The target is a carboxypeptidase regulatory-like domain-containing protein from Bacteroidota.

Target sequence: MVTATGVVLDDQTKKPLDSVLIDNLANPGFEEKTKADGAFSLVEVGRANGKCPEFNLKFSKEGYETDTIFVENSAPLTVYLKKKK

Starting binder: EIRFKLRINGKVYDIAITADEKYRQAHVVILTDDEVDKDDYMEINRIAKEIQDAYQEKGLKFMNELRKFIEEAGGKPLTPEEMRELIRKALEAN

Co-folded model of the target and the binder:
């Protein structure tokens, strides 16, 4: 899998969260932030005979609990972040 | 499938793109098993991200226009800036 896509939502309101920082812990250095509609995309460039790149995604935003998700397939993700108490 | 060559700092990379229509995901592959310079990889990754974002937004129309412009370039290696220009042209073709 060479592309991870999805949307990040507030767990209580179900509304999109913009500016959520996304970092792939499996390959650091390729950071992304969600758009106004909560959407994100991360790409890794593959190799002809290599394994598919892994996505172990850390989602963080000020005021929200950080979450880490290992991506199992190419289907778009729906990620719910919880506000800090 | 789209194939093109990128020239980065004198090195030429063969790149293939395949498009997943179900989820609008562009799968970008460097056609080599060799080690790739990290800075070159990051440059190729940025281009791949631009293609993915455009594909997500415009769908197959963007990919078809991009293929057309790459074919018009005649198979010569493209610099990253030249490739970004083709991406911009394909976006504007809508």
């Amino acid at each position: 899998m060479v592309t991870a896509t999805g949307v990040v939502l507030d767990d209580q309101t179900k509304k999109p969260l913009d500016s959520v920082l996304i970092d792939n812990l499996a390959n650091p250095g390729f950071e992304e932030k969600t758009k106004a509609d909560g959407a994100f995309s991360l790409v890794e460039v593959g190799r002809a005979n290599g394994k598919c790149p892994e996505f172990n995604l850390k989602f963080s935003k000020e005021g929200y609990e950080t979450d880490t998700i290992f991506v199992e397939n190419s289907a778009p993700l729906t990620v719910y972040l919880k506000k800090k108490k | 499938e789209i194939r093109f060559k990128l020239r980065i700092n004198g090195k030429v990379y063969d790149i293939a793109i395949t498009a997943d229509e179900k989820y609008r995901q562009a799968h970008v592959v460097i056609l080599t098993d060799d080690e790739v310079d990290k800075d070159d990889y990051m440059e190729i990754n940025r281009i791949a991200k631009e293609i993915q974002d455009a594909y997500q937004e415009k769908g197959l129309k963007f990919m078809n226009e991009l293929r057309k412009f790459i074919e018009e370039a005649g198979g010569k290696p493209l610099t990253p800036e030249e490739m970004r220009e083709l991406i911009r042209k394909a976006l504007e073709a809508n």

All structures and binding outcomes here are computed predictions, not measurements.

## Mutant 1: V36I

The starting binder is our first template, the design each mutant is built on and compared with. Its loop residue V36 rests against target R47, and V36I adds one carbon. Predicted binding is essentially unchanged. Isoleucine meets the same arginine, apparently to no extra benefit, and the template keeps valine.

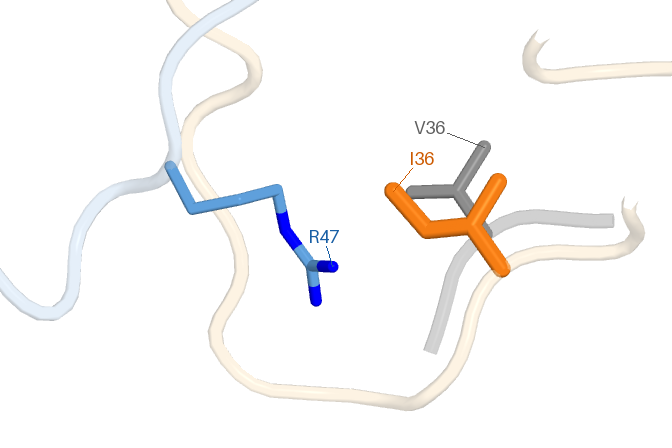
V36I beside target R47, with the old side chain in gray, the new one in orange and the target in blue. Here and below, any dashes link polar atoms that lie close in one sampled model; the text goes by what most predictions agree on, which may be fewer bonds.

## Mutant 2: N45R

N45, in the binder's first helix, touches target F30 and hydrogen-bonds to the backbone of target V43. With N45R the modelled interaction gets stronger, and this becomes the template. Arginine forms a salt bridge with target E44, bonds to the backbone of target N27, and lies along target F30 and V43 through V45. Its reach and positive charge probably both help.

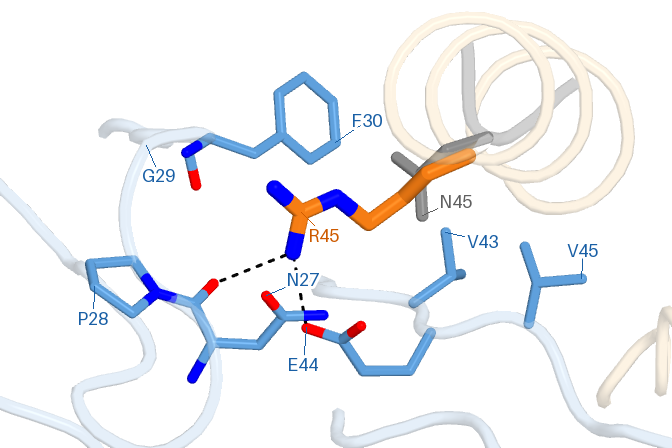
N45R among target N27, F30, V43, E44 and V45.

## Mutant 3: I44S

I44S puts a small polar residue in helix 1, where isoleucine sits against target V45. Predicted binding stays about level, so the template stands. Serine only grazes that valine, which suggests this hydrophobic contact is dispensable.

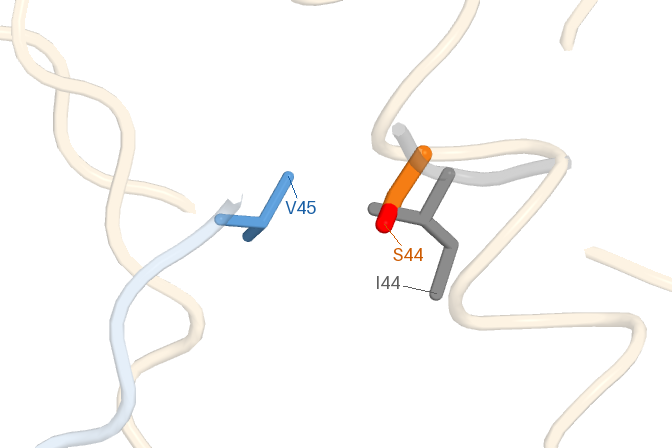
I44S next to target V45.

## Mutant 4: H27K

H27, on binder strand 3, leans on target V2. H27K makes little difference to the modelled interaction and is not adopted here. Lysine covers the same valine, so the ring seems unnecessary.

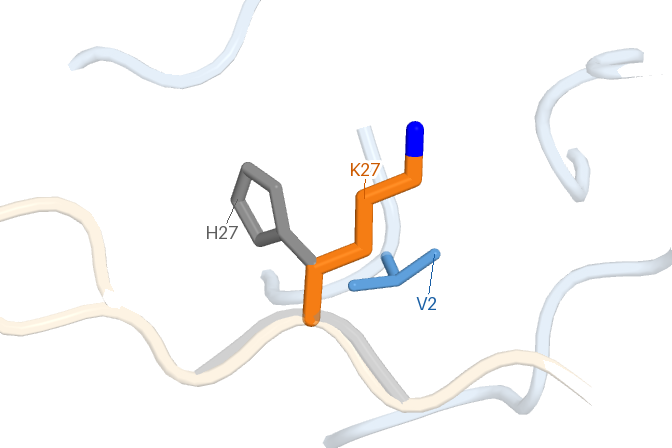
H27K next to target V2.

## Mutant 5: K49E

K49, in helix 1, forms a salt bridge with target E32, touches target F30 and hydrogen-bonds to both the side chain and backbone of target S41. K49E reverses its charge. Predicted binding is sharply reduced, and lysine stays. The mutant cannot be placed reliably on the target, plausibly because one carboxylate would now face another.

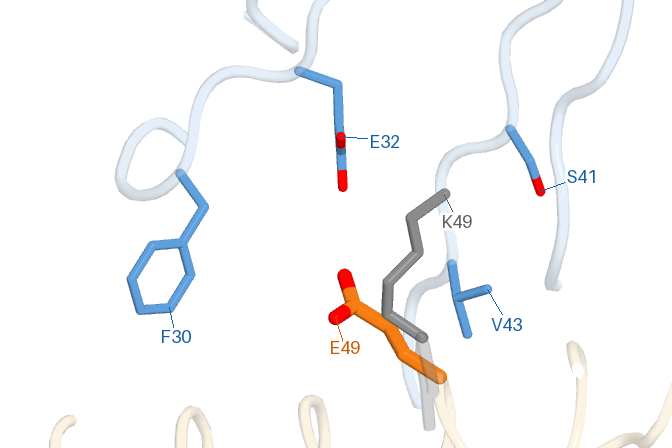
K49E with target F30, E32, S41 and V43.

## Mutant 6: E1G/H27K/I44S

The substitutions at H27 and I44, which touch target V2 and V45 respectively, return alongside E1G at the binder's N-terminus, which has no lasting target contact. The result is a better predicted binder, and all three are carried forward. G1 remains free of the target, K27 still meets target V2, and S44 skims target V45. These contacts do not explain the gain, and since E1G is untested alone, no single substitution can take the credit.

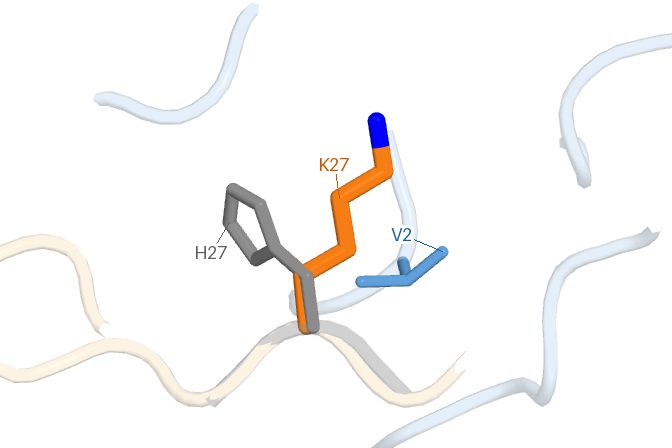
H27K, one of the three substitutions, beside target V2.

## Mutant 7: Q56A

Q56A shortens a helix 1 glutamine that only brushes target T5 and S41. The modelled interaction holds about steady, and the template keeps Q56. Alanine makes no persistent contact, but there appears to be little to lose in this setting.

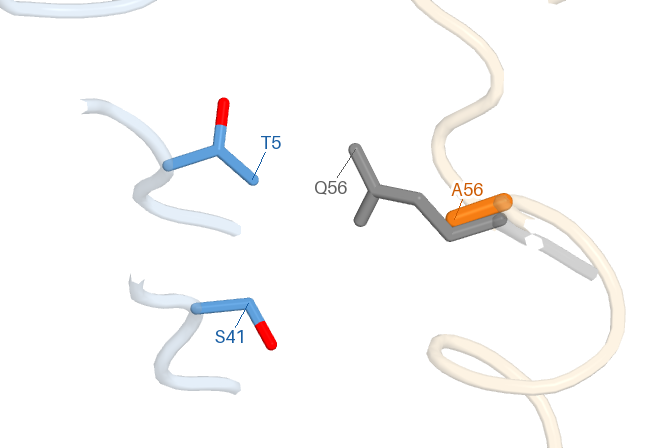
Q56A near target T5 and S41.

## Mutant 8: R45G

R45G strips away the helix 1 side chain that spans target N27, F30, V43 and E44. This is a far poorer predicted binder and is dropped. Glycine hardly reaches target F30 and V45, the salt bridge is gone, and binder K49 and D53 each lose a hydrogen bond to target S41. Glycine may also loosen the helix.

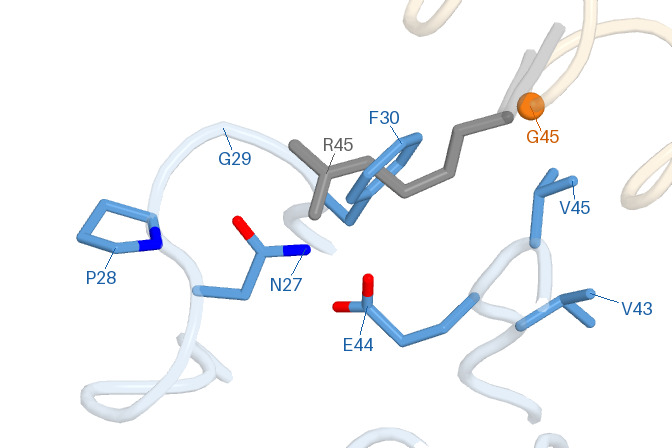
R45G with target N27, F30, V43, E44 and V45.

## Mutant 9: K49E

K49E is now made in the current template, where the lysine still engages target F30, E32 and S41. Again the modelled interaction gets much weaker, and K49 is retained. This time there is a pose to inspect: glutamate touches target V43 and sits near target E32, with the lysine's salt bridge and hydrogen bonds gone. That supports charge repulsion as part of the cost.

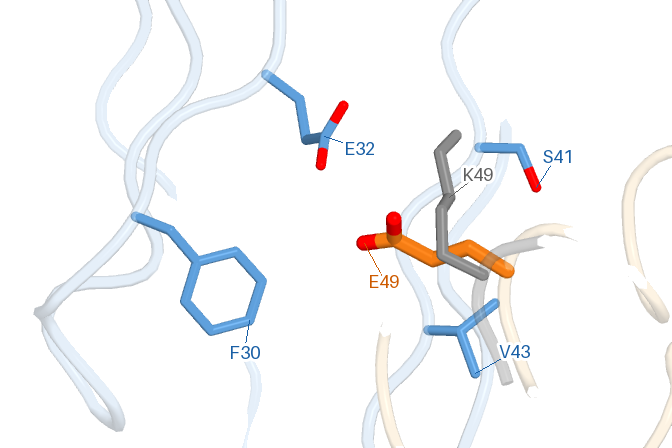
K49E facing target F30, E32, S41 and V43.

## Mutant 10: R45M

R45M offers a long, uncharged side chain in place of the arginine that bonds to target N27 and E44. Predicted binding is greatly reduced, so arginine remains. Methionine lies against target F30 and V45 but makes neither polar link. Hydrophobic contact alone seems insufficient here.

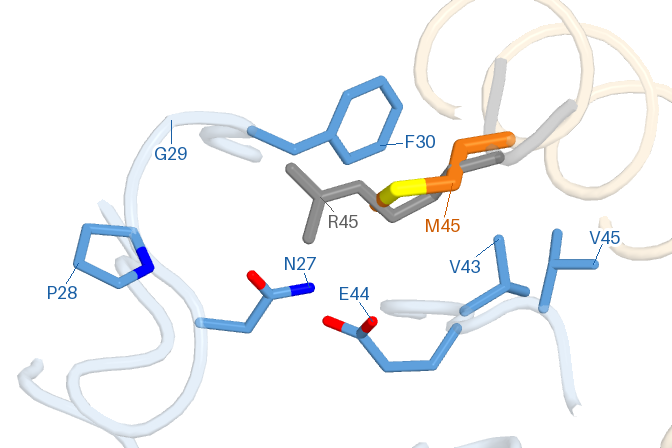
R45M among target N27, F30, E44 and V45.

## Mutant 11: Q25L/D34Y/Q52Y

Three polar binder residues become more hydrophobic. Q25, on strand 3, touches target T3 and bonds to the backbone of target S74; loop residue D34 bonds through its backbone to target R47; and Q52, in helix 1, contacts target T3 and V43. The modelled interaction gets weaker, and none is kept.

Y34 preserves the backbone bond and Y52 adds contact with target S41, but L25 loses its hydrogen bond, while binder Y23 comes away from target A75 and P76. Loosening of that edge is a plausible cause, though the three effects cannot be separated.

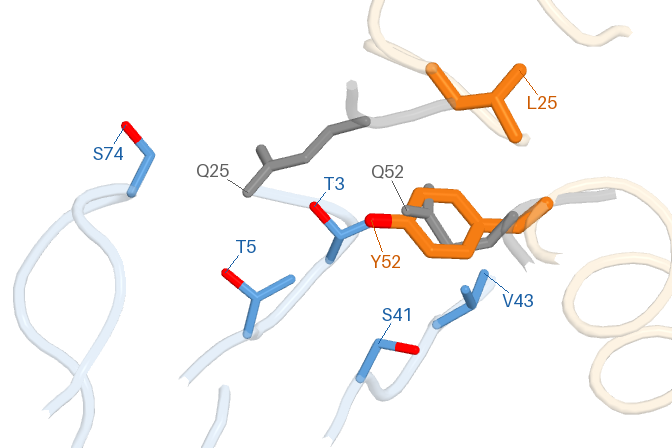
Q52Y and Q25L with target T3, T5, S41, V43 and S74.

## Mutant 12: A26S

A26S adds a hydroxyl on strand 3, where the template's alanine makes only glancing contact with target V2 and T3. Predicted binding is improved, and S26 joins the template. Its backbone hydrogen-bonds to target T3, as alanine's did in the starting binder. Binder R46 also gains contact with target F30, and K49 fits more closely against target E32. Serine may therefore act indirectly, by settling the pose.

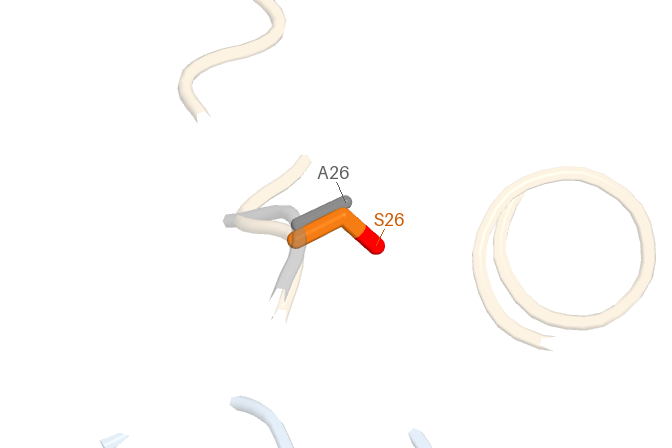
A26S, with no target residue near enough to be drawn.

## Mutant 13: Q56A

Q56A is repeated with S26 present, again removing a glutamine at the fringe of target T5 and S41. Predicted binding is greatly reduced, and Q56 stays. No dependable pose emerges. Such light contacts do not explain the loss, and the contrast with mutant 7 warns that tolerance may not transfer between templates.

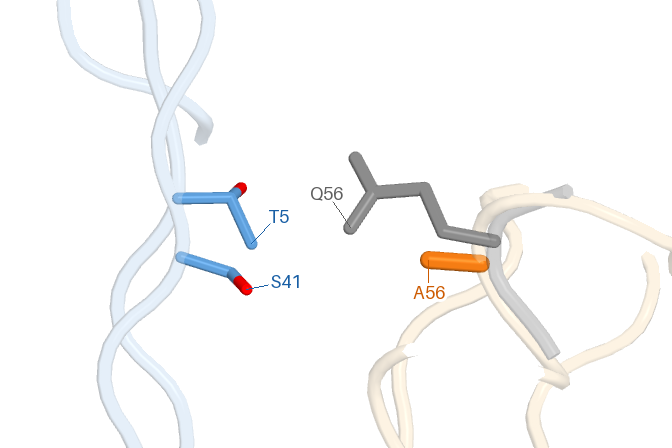
Q56A overlaid on the template's pose, near target T5 and S41.

## Mutant 14: I15L

I15, on binder strand 2, has no regular contact with the target. I15L leaves predicted binding about where it was and is not kept. Leucine also stays off the interface, and the fold presumably accepts either isomer.

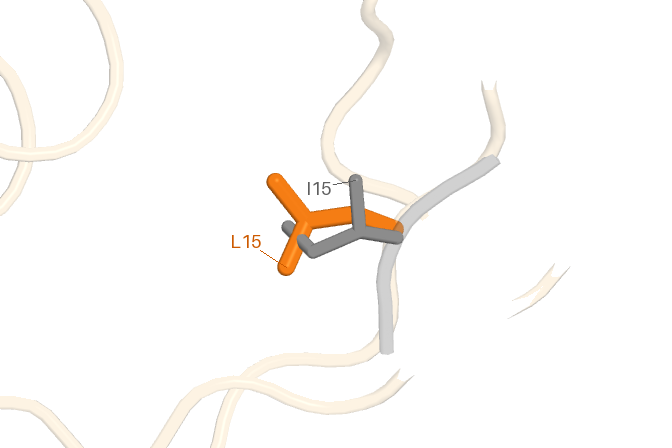
I15L, with no target residue within drawing range.

## Mutant 15: K49A

K49A removes the lysine that meets target F30, E32 and S41 without introducing a negative charge. The mutant is a much poorer predicted binder and is set aside. It has no trustworthy pose. Repulsion is thus unlikely to be the whole story for K49E, and the lysine's own interactions appear to be needed.

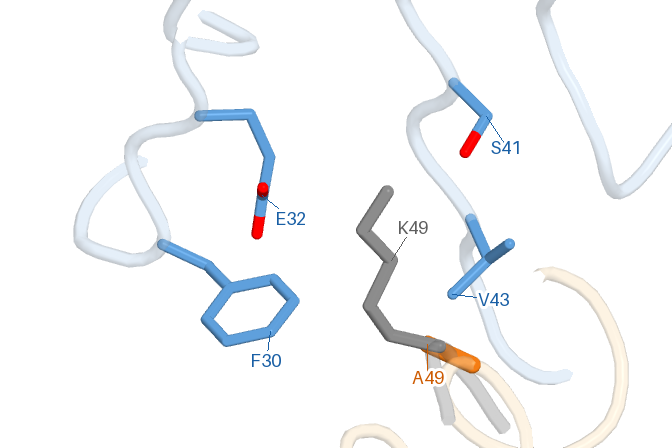
K49A overlaid on the template's pose, with target F30, E32, S41 and V43.

## Mutant 16: V29A/S44I/R88K

V29, on strand 3, lies against target G46 and R47; S44, in helix 1, scarcely reaches target V45; and R88, in helix 3, has no stable target contact. With V29A/S44I/R88K the modelled interaction gets weaker, leaving the template in place. I44 recovers contact with target V45 and K88 stays clear. A29 no longer reaches target R47, which also loses its bond to the backbone of binder D33. Poorer support for that arginine is a reasonable suspect, but V29A is not isolated.

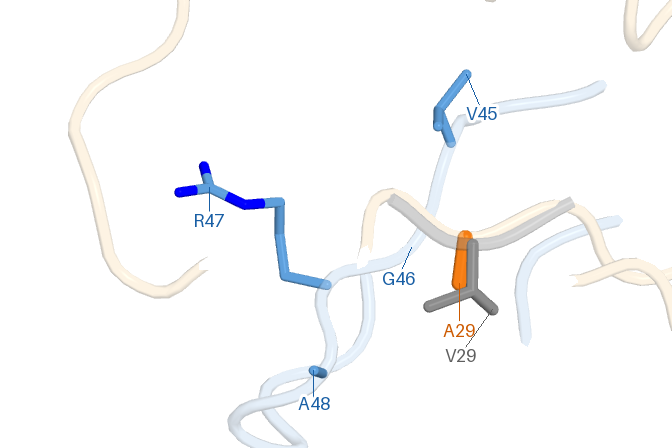
V29A beside target V45, G46, R47 and A48.

## Mutant 17: S26N/D34W/V36R

These substitutions enlarge S26, whose backbone bonds to target T3, and the loop residues D34 and V36, which both engage target R47. Predicted binding falls steeply, and all three are discarded. N26 keeps its bond and W34 rests on the target arginine, but R36 loses contact, and the backbone bonds from binder T32, D33 and position 34 to that arginine disappear. Added bulk and positive charge may together disrupt the loop around it.

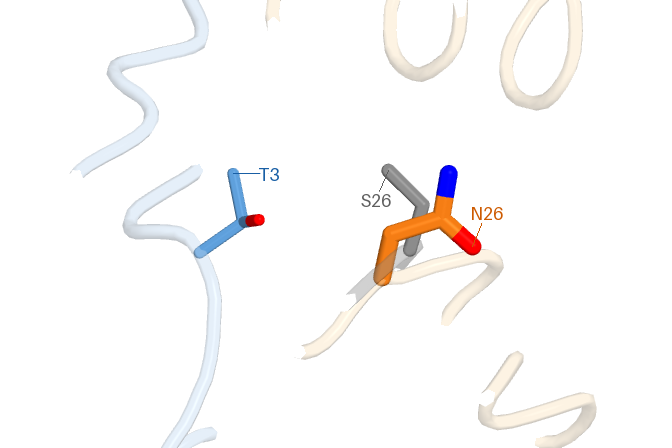
S26N beside target T3.

## Mutant 18: Y41H/R45V/Q52H

All three sites lie in helix 1. Y41 bonds to target E44 and the backbone of target V45, R45 links target N27 and E44, and Q52 touches target T3 and V43. The modelled interaction gets far weaker, and the template is retained. H52 keeps its neighbours, but H41 and the new valine make only packing contacts, leaving target E44 without either polar partner. This fits the other R45 replacements, although the histidines may contribute.

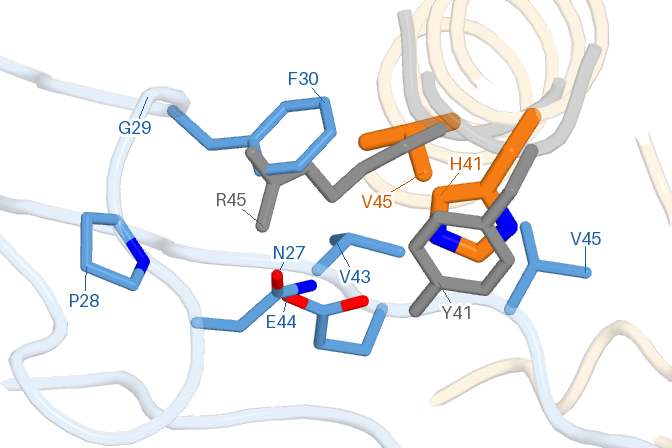
R45V and Y41H with target N27, F30, V43, E44 and V45.

## What this target wants

The best design is mutant 12, which carries E1G/A26S/H27K/I44S/N45R. It is a far better predicted binder than the starting one, with a confidently modelled interface.

Final binder: GIRFKLRINGKVYDIAITADEKYRQSKVVILTDDEVDKDDYMESRRIAKEIQDAYQEKGLKFMNELRKFIEEAGGKPLTPEEMRELIRKALEAN

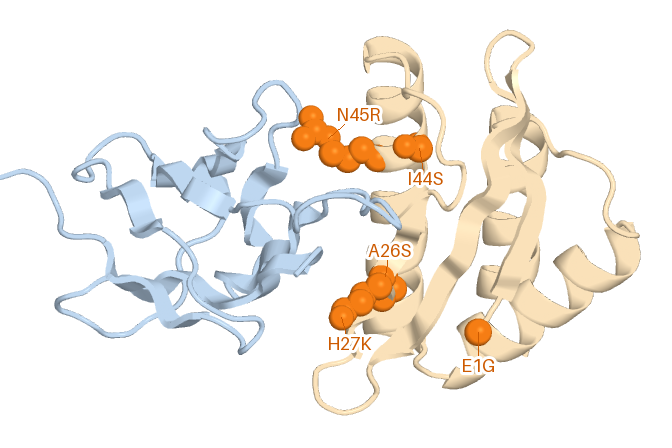
The whole final complex, with the target pale blue, the binder pale orange and side chains that differ from the start as orange spheres.

Above all, the predictions favor two long, positive side chains on helix 1. R45 pairs with target E44 and the backbone of target N27, K49 pairs with target E32 and S41, and both lie against target F30. Binder Y41 and D53 add hydrogen bonds to this patch.

Along strand 3, the favored design pairs the backbones of V28 and I30 with target G46, and I30 also with target A48. Serine is preferred to alanine at binder position 26. Binder V29, V36 and the backbone of residues 32 to 34 cradle target R47, while Y23 and Q25 hold the edge near target S74. Evidence for preserving these two patches comes from combined substitutions, so it is less specific.

The modelled interaction tolerates I15L, H27K, V36I and I44S. The predictions argue against uncharged replacements for R45, an acidic or short residue at 49 and, more tentatively, bulk and positive charge in the loop around target R47. They also favor keeping Q56 in the final binder, despite its slight contacts.